Side-chain replacements in a nanobody against RadC

The target was the DNA repair protein RadC from Flavobacteriaceae, possibly a single domain of it.

Target sequence: MFYQNWDIDQLYLQESFKVMLLNNANRVKGIFEVSKGGITGTLVDVRIIFGVALKSMTTAMILAHNHPSGTLKPSMPDRTLTVKIQKAAEFLDIKLLDHLIISPYSEYFSFADEGIL

Starting nanobody, numbered sequentially along the chain: QVQLVESGGGLVQAGGSLRLSCAASESLSSILFMGWFRQAPGPEREFVATIYIRGGTAYYRNSVKGRFTISRDNAKNTVYLQMNNMKPEDTAVYYCAALPLSDLFSPDDYPYWGQGTQVTVSS

In silico complex, binder last:
């Protein structure tokens, strides 16, 4: 399986949005699925993300979601959501390390690689 | 199946400097984190430094902050640990470790490890 926490068949079928939550120094990973998409795409509630992050003593996070089509370019909603999460994280002393868009074809886009994070 | 090869270990006087290298068998673009751990005589490997490859954000054990610097060279698929002002307590076998993108949600923080390189600091 290309991605261990991701069902490979689901990478082809539907969008989902996951957050990797990282504490300081010890790098304890928690994985939180925020949503699964329907016909119109993935719904993400920023309040739920930070509610979980604060209860988990999170100091850094990585966002990840998939595009079943294989398209890697972030949409305008993807960009807007990323900026919103980044700003909220800054106020809470949480570092947003990256937002990864993943294809079923073992390819990805990284906001950090492109300098937009 | 990332393979990691450390080099640059050896003997150094207290106060001296040494640079470790860790060459990865695949592009650093496919790796999220690379880091250094060390094991002195005793029960456990201890964290030294890690770098998030995509932003260059680095994290250090408190006892090495200001003395050690982790960096990467994407063209050479290599991560470095520059160790300055070395002390006898830095004597250990140093291991390189990696978390590839394909293992992003693995329960293991670092599923891949090198064989280690000995660093000895004489007083």
């Amino acid at each position: 399986m290309f991605y261990q926490n991701w069902d490979i068949d689901q990478l082809y079928l539907q969008e989902s949005f996951k957050v990797m939550l990282l504490n300081n120094a010890n790098r304890v990973k928690g994985i939180f699925e925020v949503s699964k998409g329907g016909i119109t795409g993935t719904l993400v509630d920023v309040r739920i993300i930070f509610g979980v992050a604060l209860k988990s003593m999170t100091t850094a996070m990585i966002l990840a979601h998939n595009h079943p089509s294989g398209t890697l370019k972030p949409s305008m909603p993807d960009r807007t959501l990323t900026v919103k999460i980044q700003k909220a994280a800054e106020f809470l002393d949480i570092k947003l390390l990256d937002h990864l868009i993943i294809s079923p074809y073992s390819e990805y886009f990284s906001f950090a690689d492109e300098g937009i994070l | 199946q990332v393979q990691l090869v450390e080099s640059g270990g050896g003997l150094v006087q207290a106060g001296g400097s040494l640079r470790l290298s860790c060459a990865a068998s695949e592009s650093l673009s496919s790796i999220l984190f690379m880091g250094w751990f060390r094991q002195a005589p005793g029960p456990e490997r201890e964290f030294v430094a890690t770098i998030y490859i995509r932003g260059g954000t680095a994290y250090y054990r408190n006892s090495v902050k200001g003395r050690f610097t982790i960096s990467r060279d994407n063209a050479k698929n290599t991560v470095y640990l520059q160790m300055n002002n070395m002390k006898p307590e830095d004597t250990a076998v140093y291991y390189c470790a990696a978390l590839p993108l394909s293992d992003l949600f693995s329960p293991d923080d670092y599923p891949y490890w090198g064989q280690g390189t000995q660093v000895t600091v004489s007083s």

All structures and outcomes here were computed, and no affinity was measured.

Trial 1. Here L32P+S106T+D109N greatly lowered predicted binding, and the starting design was kept. Leu32 in CDR1 had grazed target Leu100, while in CDR3 the Ser106 backbone had hydrogen-bonded to target Lys29 and Asp109 had lain near it. The variant could not be placed reliably. Proline may have distorted CDR1, but its effect was not isolated.

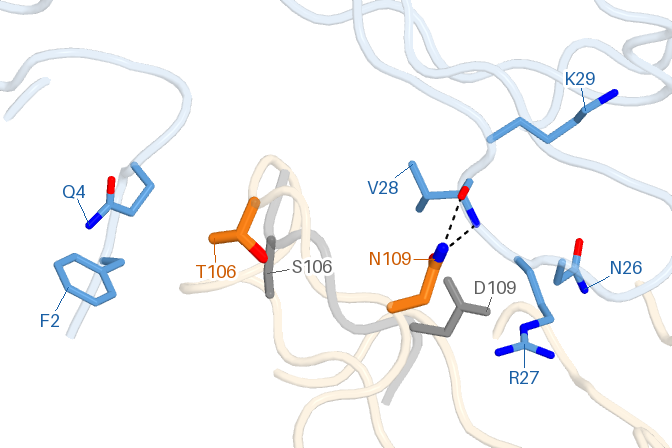
D109N and S106T near target Arg27, Val28 and Lys29, with old side chains gray, new ones orange and target residues blue. The close-ups each come from a single predicted structure, whose polar contacts are dashed; the text counts only contacts that most of the models share.

Trial 2. For R54L+D108S, the predicted verdict was an improved binder, and both replacements were carried forward. In CDR2, Leu54 gave up the arginine's salt bridge to target Asp113 and hydrogen bond to target Tyr108, but still rested against that tyrosine. In CDR3, Ser108 lost a backbone hydrogen bond to target Lys29. Binder residues Leu32, Phe33 and Phe37 gained contacts, so better seating may have outweighed the lost polar bonds.

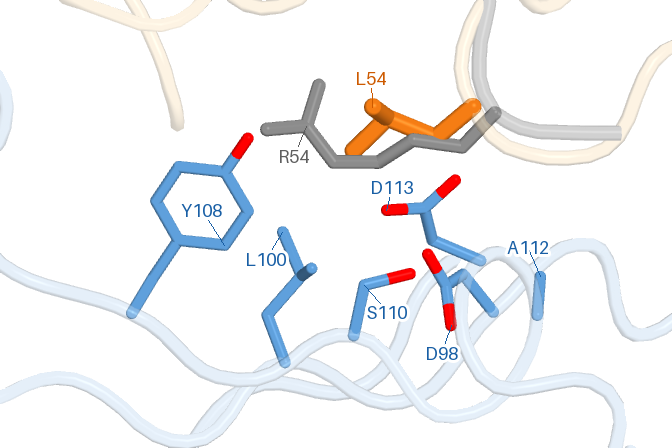
R54L near target Tyr108 and Asp113.

Trial 3. When S102I+F105M was assessed, the binder was predicted to underperform the best design so far. In CDR3, Phe105 had filled a largely hydrophobic site including target Val19, Met20, Ile31 and Ala64. Met105 found no lasting contact, and the loop, including Ile102, formed new backbone bonds with target Met1. A flexible chain was probably a poor substitute for the ring.

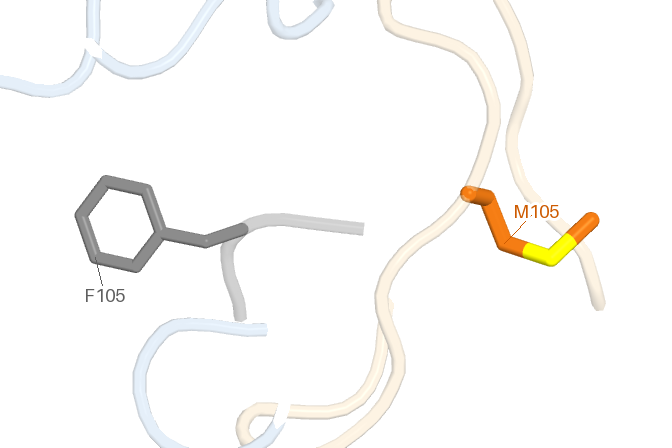
F105M, with the old binder laid onto the new pose and no target residue close enough to draw.

Trial 4. For the binder in complex with the target, S102T+P107V was computed to be roughly affinity-neutral and was not adopted. Thr102 stayed against target Phe2, its backbone pairing with target Gln4 instead of Phe2. Val107 lost the proline's contact with target Ile31, while binder Leu104 gained one with target Met20. These changes may have balanced.

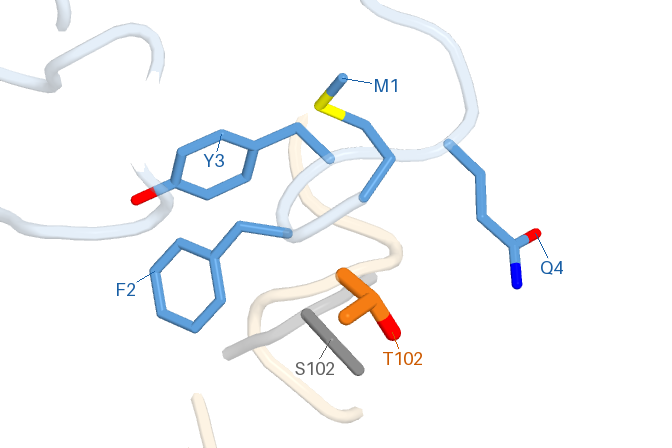
S102T beside target Met1, Phe2, Tyr3 and Gln4.

Trial 5. Relative to the best design so far, G55A+L104D+F105Y weakened the predicted association. Ala55 in CDR2 moved closer to target Ala112, but Asp104 abandoned target Leu100, and Tyr105 left the hydrophobic site for target Met1 and Val28. Adding charge and polarity to this nonpolar stretch of CDR3 plausibly displaced it.

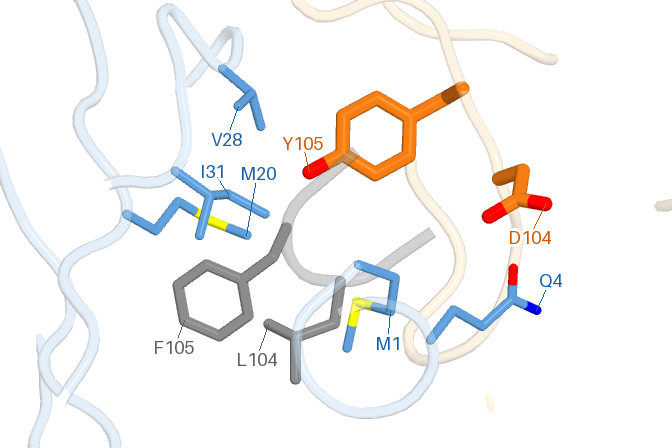
F105Y and L104D near target Met1, Gln4 and Val28, with the old binder laid onto the new pose.

Trial 6. Here F33S+T57I+F105N sharply lowered predicted binding. Phe33 in CDR1 had covered target Leu22, Asn26, Ile62 and Leu97, and Thr57 in CDR2 had also met Leu97. No dependable complex emerged, probably because small polar groups could not replace the nonpolar surfaces of Phe33 and Phe105.

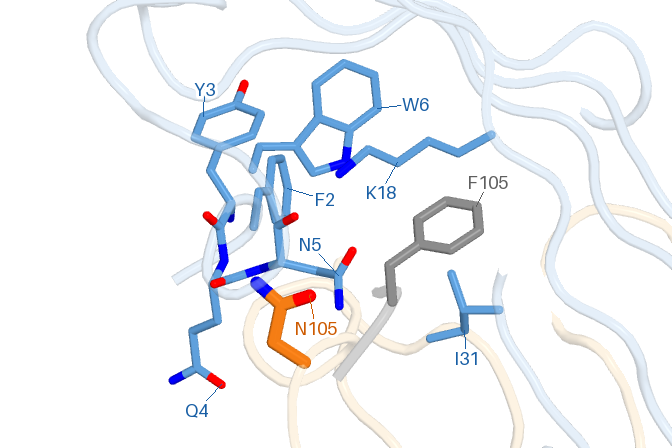
F105N near target Asn5, Trp6, Lys18 and Ile31, with the variant laid onto the earlier design's pose.

Trial 7. For Y59E+S106T+P107S, the predicted verdict was a greatly improved binder, which became the best design so far. In CDR2, Tyr59 had lain against target Asn24, Asn26 and Leu97. Glu59 kept the Asn24 contact and formed a salt bridge with target Lys95. Positions 106 and 107 made only light contacts afterward. Charge pairing was thus the likeliest explanation, although Y59E was never tested alone.

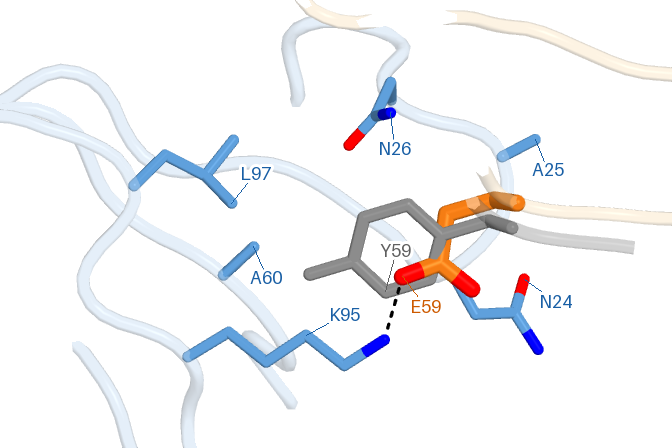
Y59E near target Asn24, Asn26, Lys95 and Leu97.

Trial 8. When S29L+L104Q was assessed, the binder was predicted to perform much like the best design so far, which was retained. Leu29 in CDR1 preserved the hydrogen bond to target Tyr108, which needed only the binder's backbone. Gln104 lost the leucine's contacts with target Tyr3 and Leu100, and binder Phe105 also lost contacts. The structure did not explain why this cost so little.

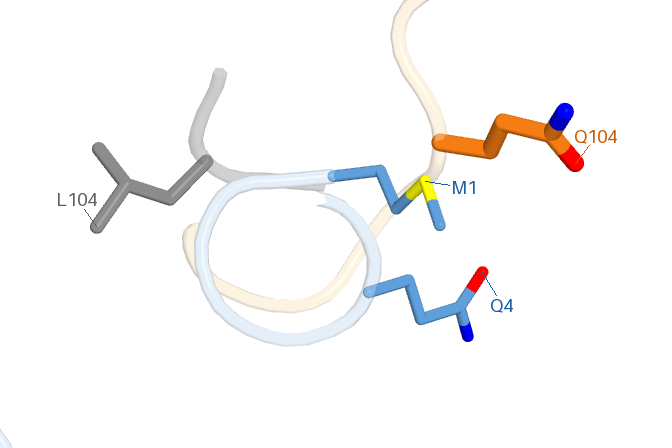
L104Q near target Met1 and Gln4, with the old binder laid onto the new pose.

Trial 9. In the complex, L32F+F33I was computed to be strongly affinity-reducing, and its binding mode was uncertain. Leu32 had contacted target Met20 and Ile62, beside the patch covered by Phe33. Both new side chains were hydrophobic, which suggested that shape also mattered in this part of CDR1.

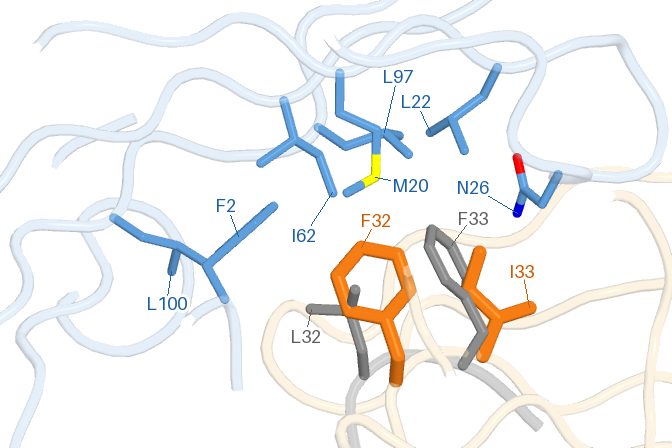
F33I and L32F near target Met20, Leu22, Ile62 and Leu97.

Trial 10. Relative to the best design so far, Y52R+Y110H greatly weakened the predicted association, leaving no trustworthy pose. Tyr52 in CDR2 had lain against target Ile62 and Leu97 and hydrogen-bonded to target Asp98. Tyr110 in CDR3 had met target Arg27 and the backbone of Asn26. Arginine could in principle pair with Asp98, but may have suited its nonpolar neighbors poorly.

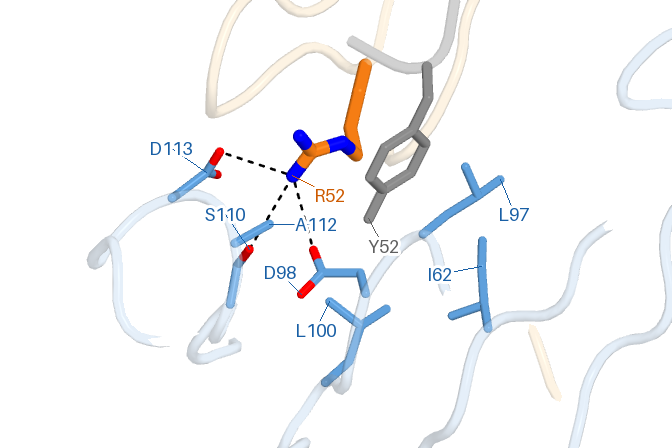
Y52R near target Ile62, Leu97 and Asp98.

Trial 11. Here T50S+S107D lowered predicted binding. Ser50 in CDR2 kept a hydrogen bond to target Asn26 but lost the threonine's contacts with target Ala25. Asp107 brought a charge close to target Val28 and Ile31, with no evident partner. Either change could have accounted for the decline.

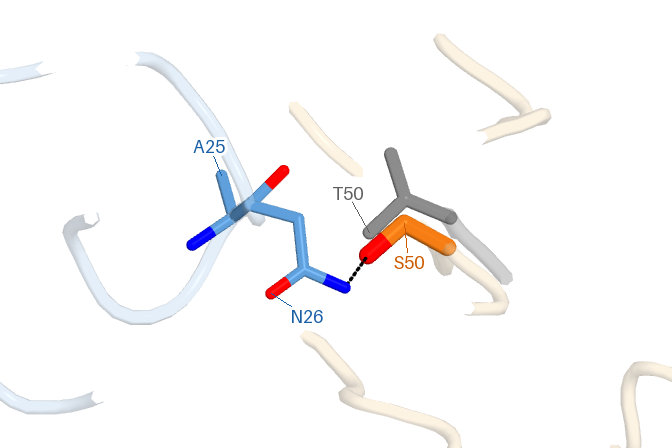
T50S beside target Ala25 and Asn26.

Trial 12. For L99K+S102T, the predicted verdict was an improved binder, and both replacements were carried forward. Lys99 in CDR3, like the leucine, only brushed target Val28. Thr102 turned a loose approach into contact with target Phe2 and backbone pairing with target Gln4. Binder Asp109 also engaged target Arg27 and the Val28 backbone. CDR3 may have been better seated, but S102T had brought no net gain in trial 4, so the credit remained shared.

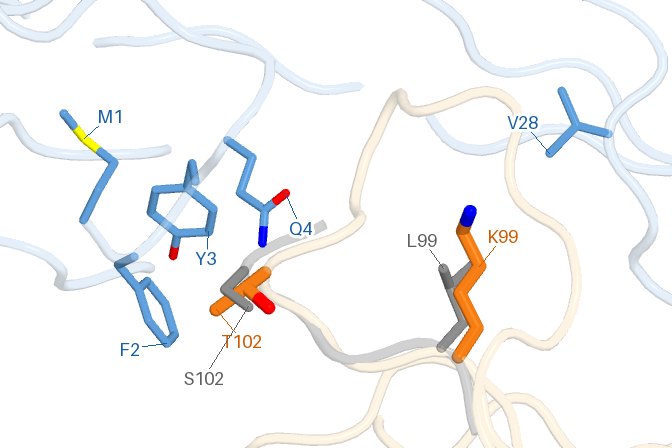
S102T and L99K near target Phe2, Gln4 and Val28.

Trial 13. When L32V+G55Q+S108F was assessed, the binder was predicted to fall far below the best design so far. Gln55 reached target Ala112, and Phe108 gained side-chain and backbone contacts with target Val28. However, Val32 lost its light contact with the target, and binder Thr57, Leu104 and Phe105 lost hydrophobic contacts. Added bulk at the margins may have unsettled the center.

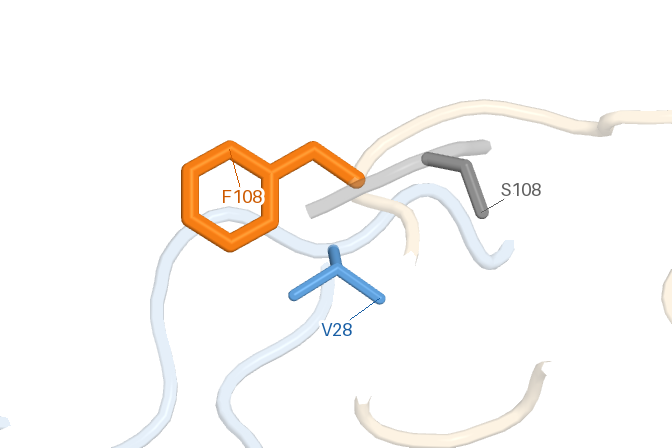
S108F beside target Val28.

Trial 14. In the complex, Y52H+T102L+S108Y was computed to be affinity-reducing. His52 kept the hydrogen bond to target Asp98 but no longer reached target Ile62. Leu102 lost target Phe2 and the backbone pairing with Gln4, while Tyr108 remained peripheral. The losses at binder positions 52 and 102 offered the likeliest explanation.

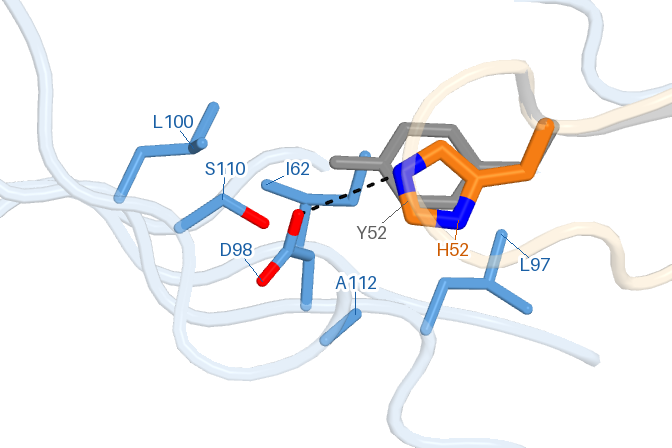
Y52H near target Ile62, Leu97 and Asp98.

Trial 15. Relative to the best design so far, T50S+I51T left the predicted association about the same and was not adopted. Ser50 again held target Asn26 and released target Ala25, while its CDR2 neighbor at position 51 stayed marginal. This tolerance of serine suggested that S107D had caused the decline in trial 11, although the backgrounds differed.

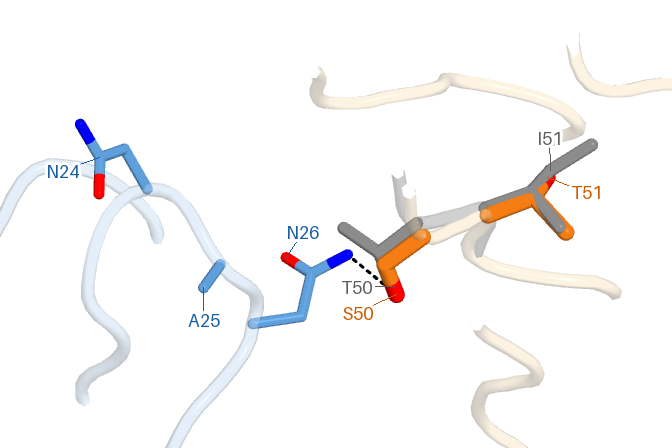
T50S and I51T near target Asn24, Ala25 and Asn26.

Trial 16. Here T50I+Y52G severely lowered predicted binding, and the complex could not be modelled reliably. Isoleucine lacked the hydroxyl that threonine and serine had offered target Asn26. Glycine removed the whole side chain that had spanned target Ile62, Leu97 and Asp98. Either loss might have sufficed.

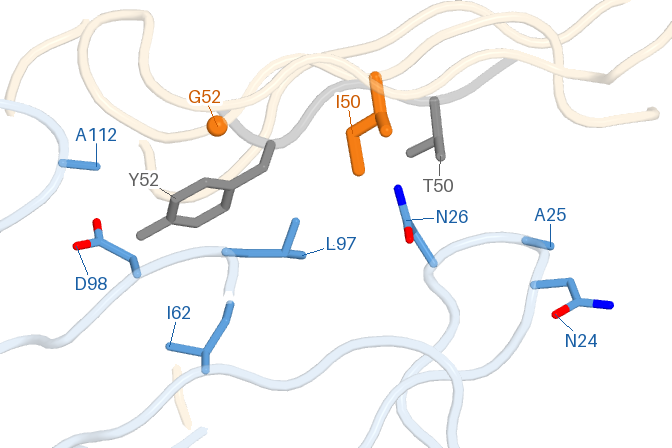
Y52G and T50I near target Asn26, Ile62, Leu97 and Asp98.

Trial 17. For F105Y+S108D, the predicted verdict was a greatly impaired binder. This time Tyr105 stayed in the hydrophobic site and added hydrogen bonds to the backbone of target Lys18, Ile62 and Ala64. Asp108 remained peripheral, but binder Asp109 lost its bond to target Val28. The contacts did not explain so large a decline. Burying a hydroxyl may have been costly, as may restoring the aspartate removed in trial 2.

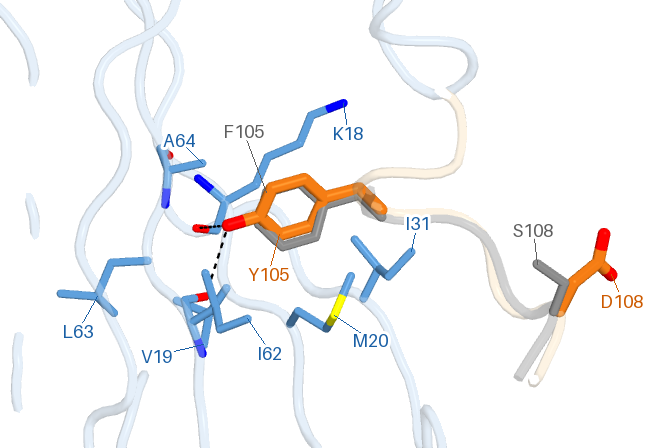
F105Y and S108D, with target Lys18, Met20, Ile31, Ile62 and Ala64.

Trial 18. When L54I+G55K+L101F was assessed, the binder was predicted to perform far worse than the best design so far. Ile54 added target Ser110 and Asp113, Lys55 reached target Ala112, and Phe101 in CDR3 added target Phe2. Meanwhile, binder Tyr52 and Thr57 lost target Leu97, and binder Ser29 lost its bond to target Tyr108. The bulkier residues may have shifted the binder off these established contacts.

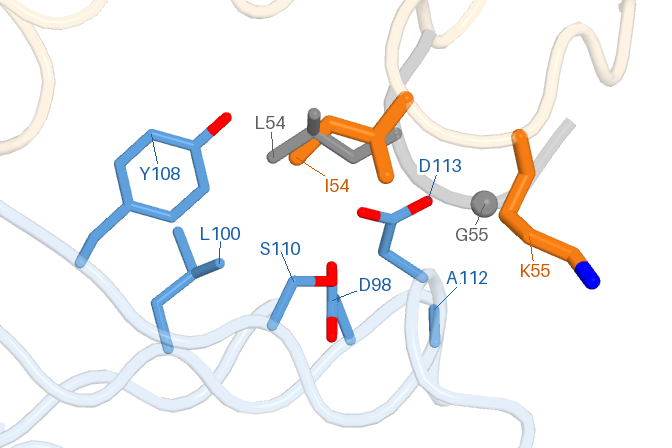
L54I and G55K near target Tyr108, Ser110, Ala112 and Asp113.

Trial 19. In the complex, Y52R+L54I+T102L was computed to be strongly affinity-reducing, with no credible placement of the binder. The replaced residues had held target Ile62, Leu97, Asp98, Tyr108 and Phe2. Each replacement had already appeared in a weaker predicted binder, so none could be singled out, although Y52R had now twice accompanied an unresolved complex.

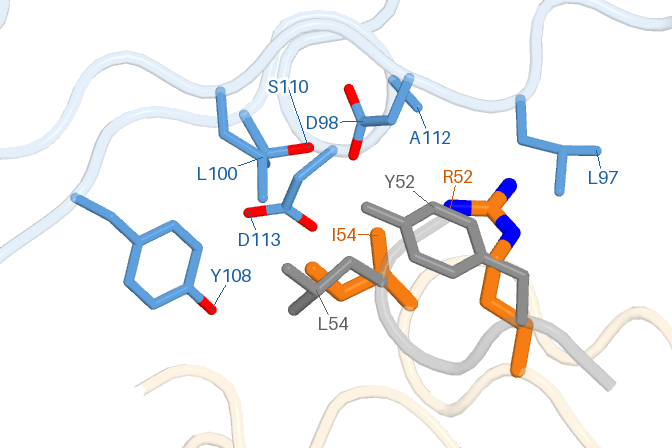
Y52R and L54I near target Leu97, Asp98 and Tyr108.

The best design overall came from trial 12 and carried R54L+Y59E+L99K+S102T+S106T+P107S+D108S. Its interface was modelled with confidence, and it was predicted to bind far better than the starting design.

Final sequence: QVQLVESGGGLVQAGGSLRLSCAASESLSSILFMGWFRQAPGPEREFVATIYILGGTAEYRNSVKGRFTISRDNAKNTVYLQMNNMKPEDTAVYYCAAKPLTDLFTSSDYPYWGQGTQVTVSS

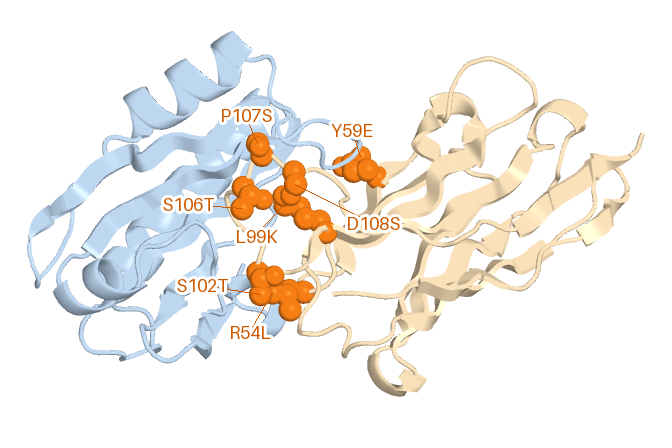
The whole final complex, with the target pale blue, the binder pale orange and side chains that differ from the start as orange spheres.

Against this target, the predictions favored aromatic side chains on hydrophobic patches. Binder Phe105 filled the site around target Val19, Met20, Ile31 and Ala64. Binder Phe33 and Tyr52 shared target Ile62 and Leu97, with the tyrosine also bonding to target Asp98. Every variant that replaced one of these three fared worse, though always with other replacements present.

Around that core, the predictions favored a small hydroxyl side chain at binder position 50 for target Asn26, glutamate at 59 for target Lys95, and leucines at 54 and 101 against target Tyr108. Threonine at 102 suited the target's N-terminal segment, while positions 29 and 104 tolerated some change. Variants with larger residues at binder position 55, aspartate at 104 or 107, or aspartate or an aromatic ring at 108 were disfavored, as were those replacing Leu32. Extra peripheral contacts were not predicted to compensate for a disturbed core.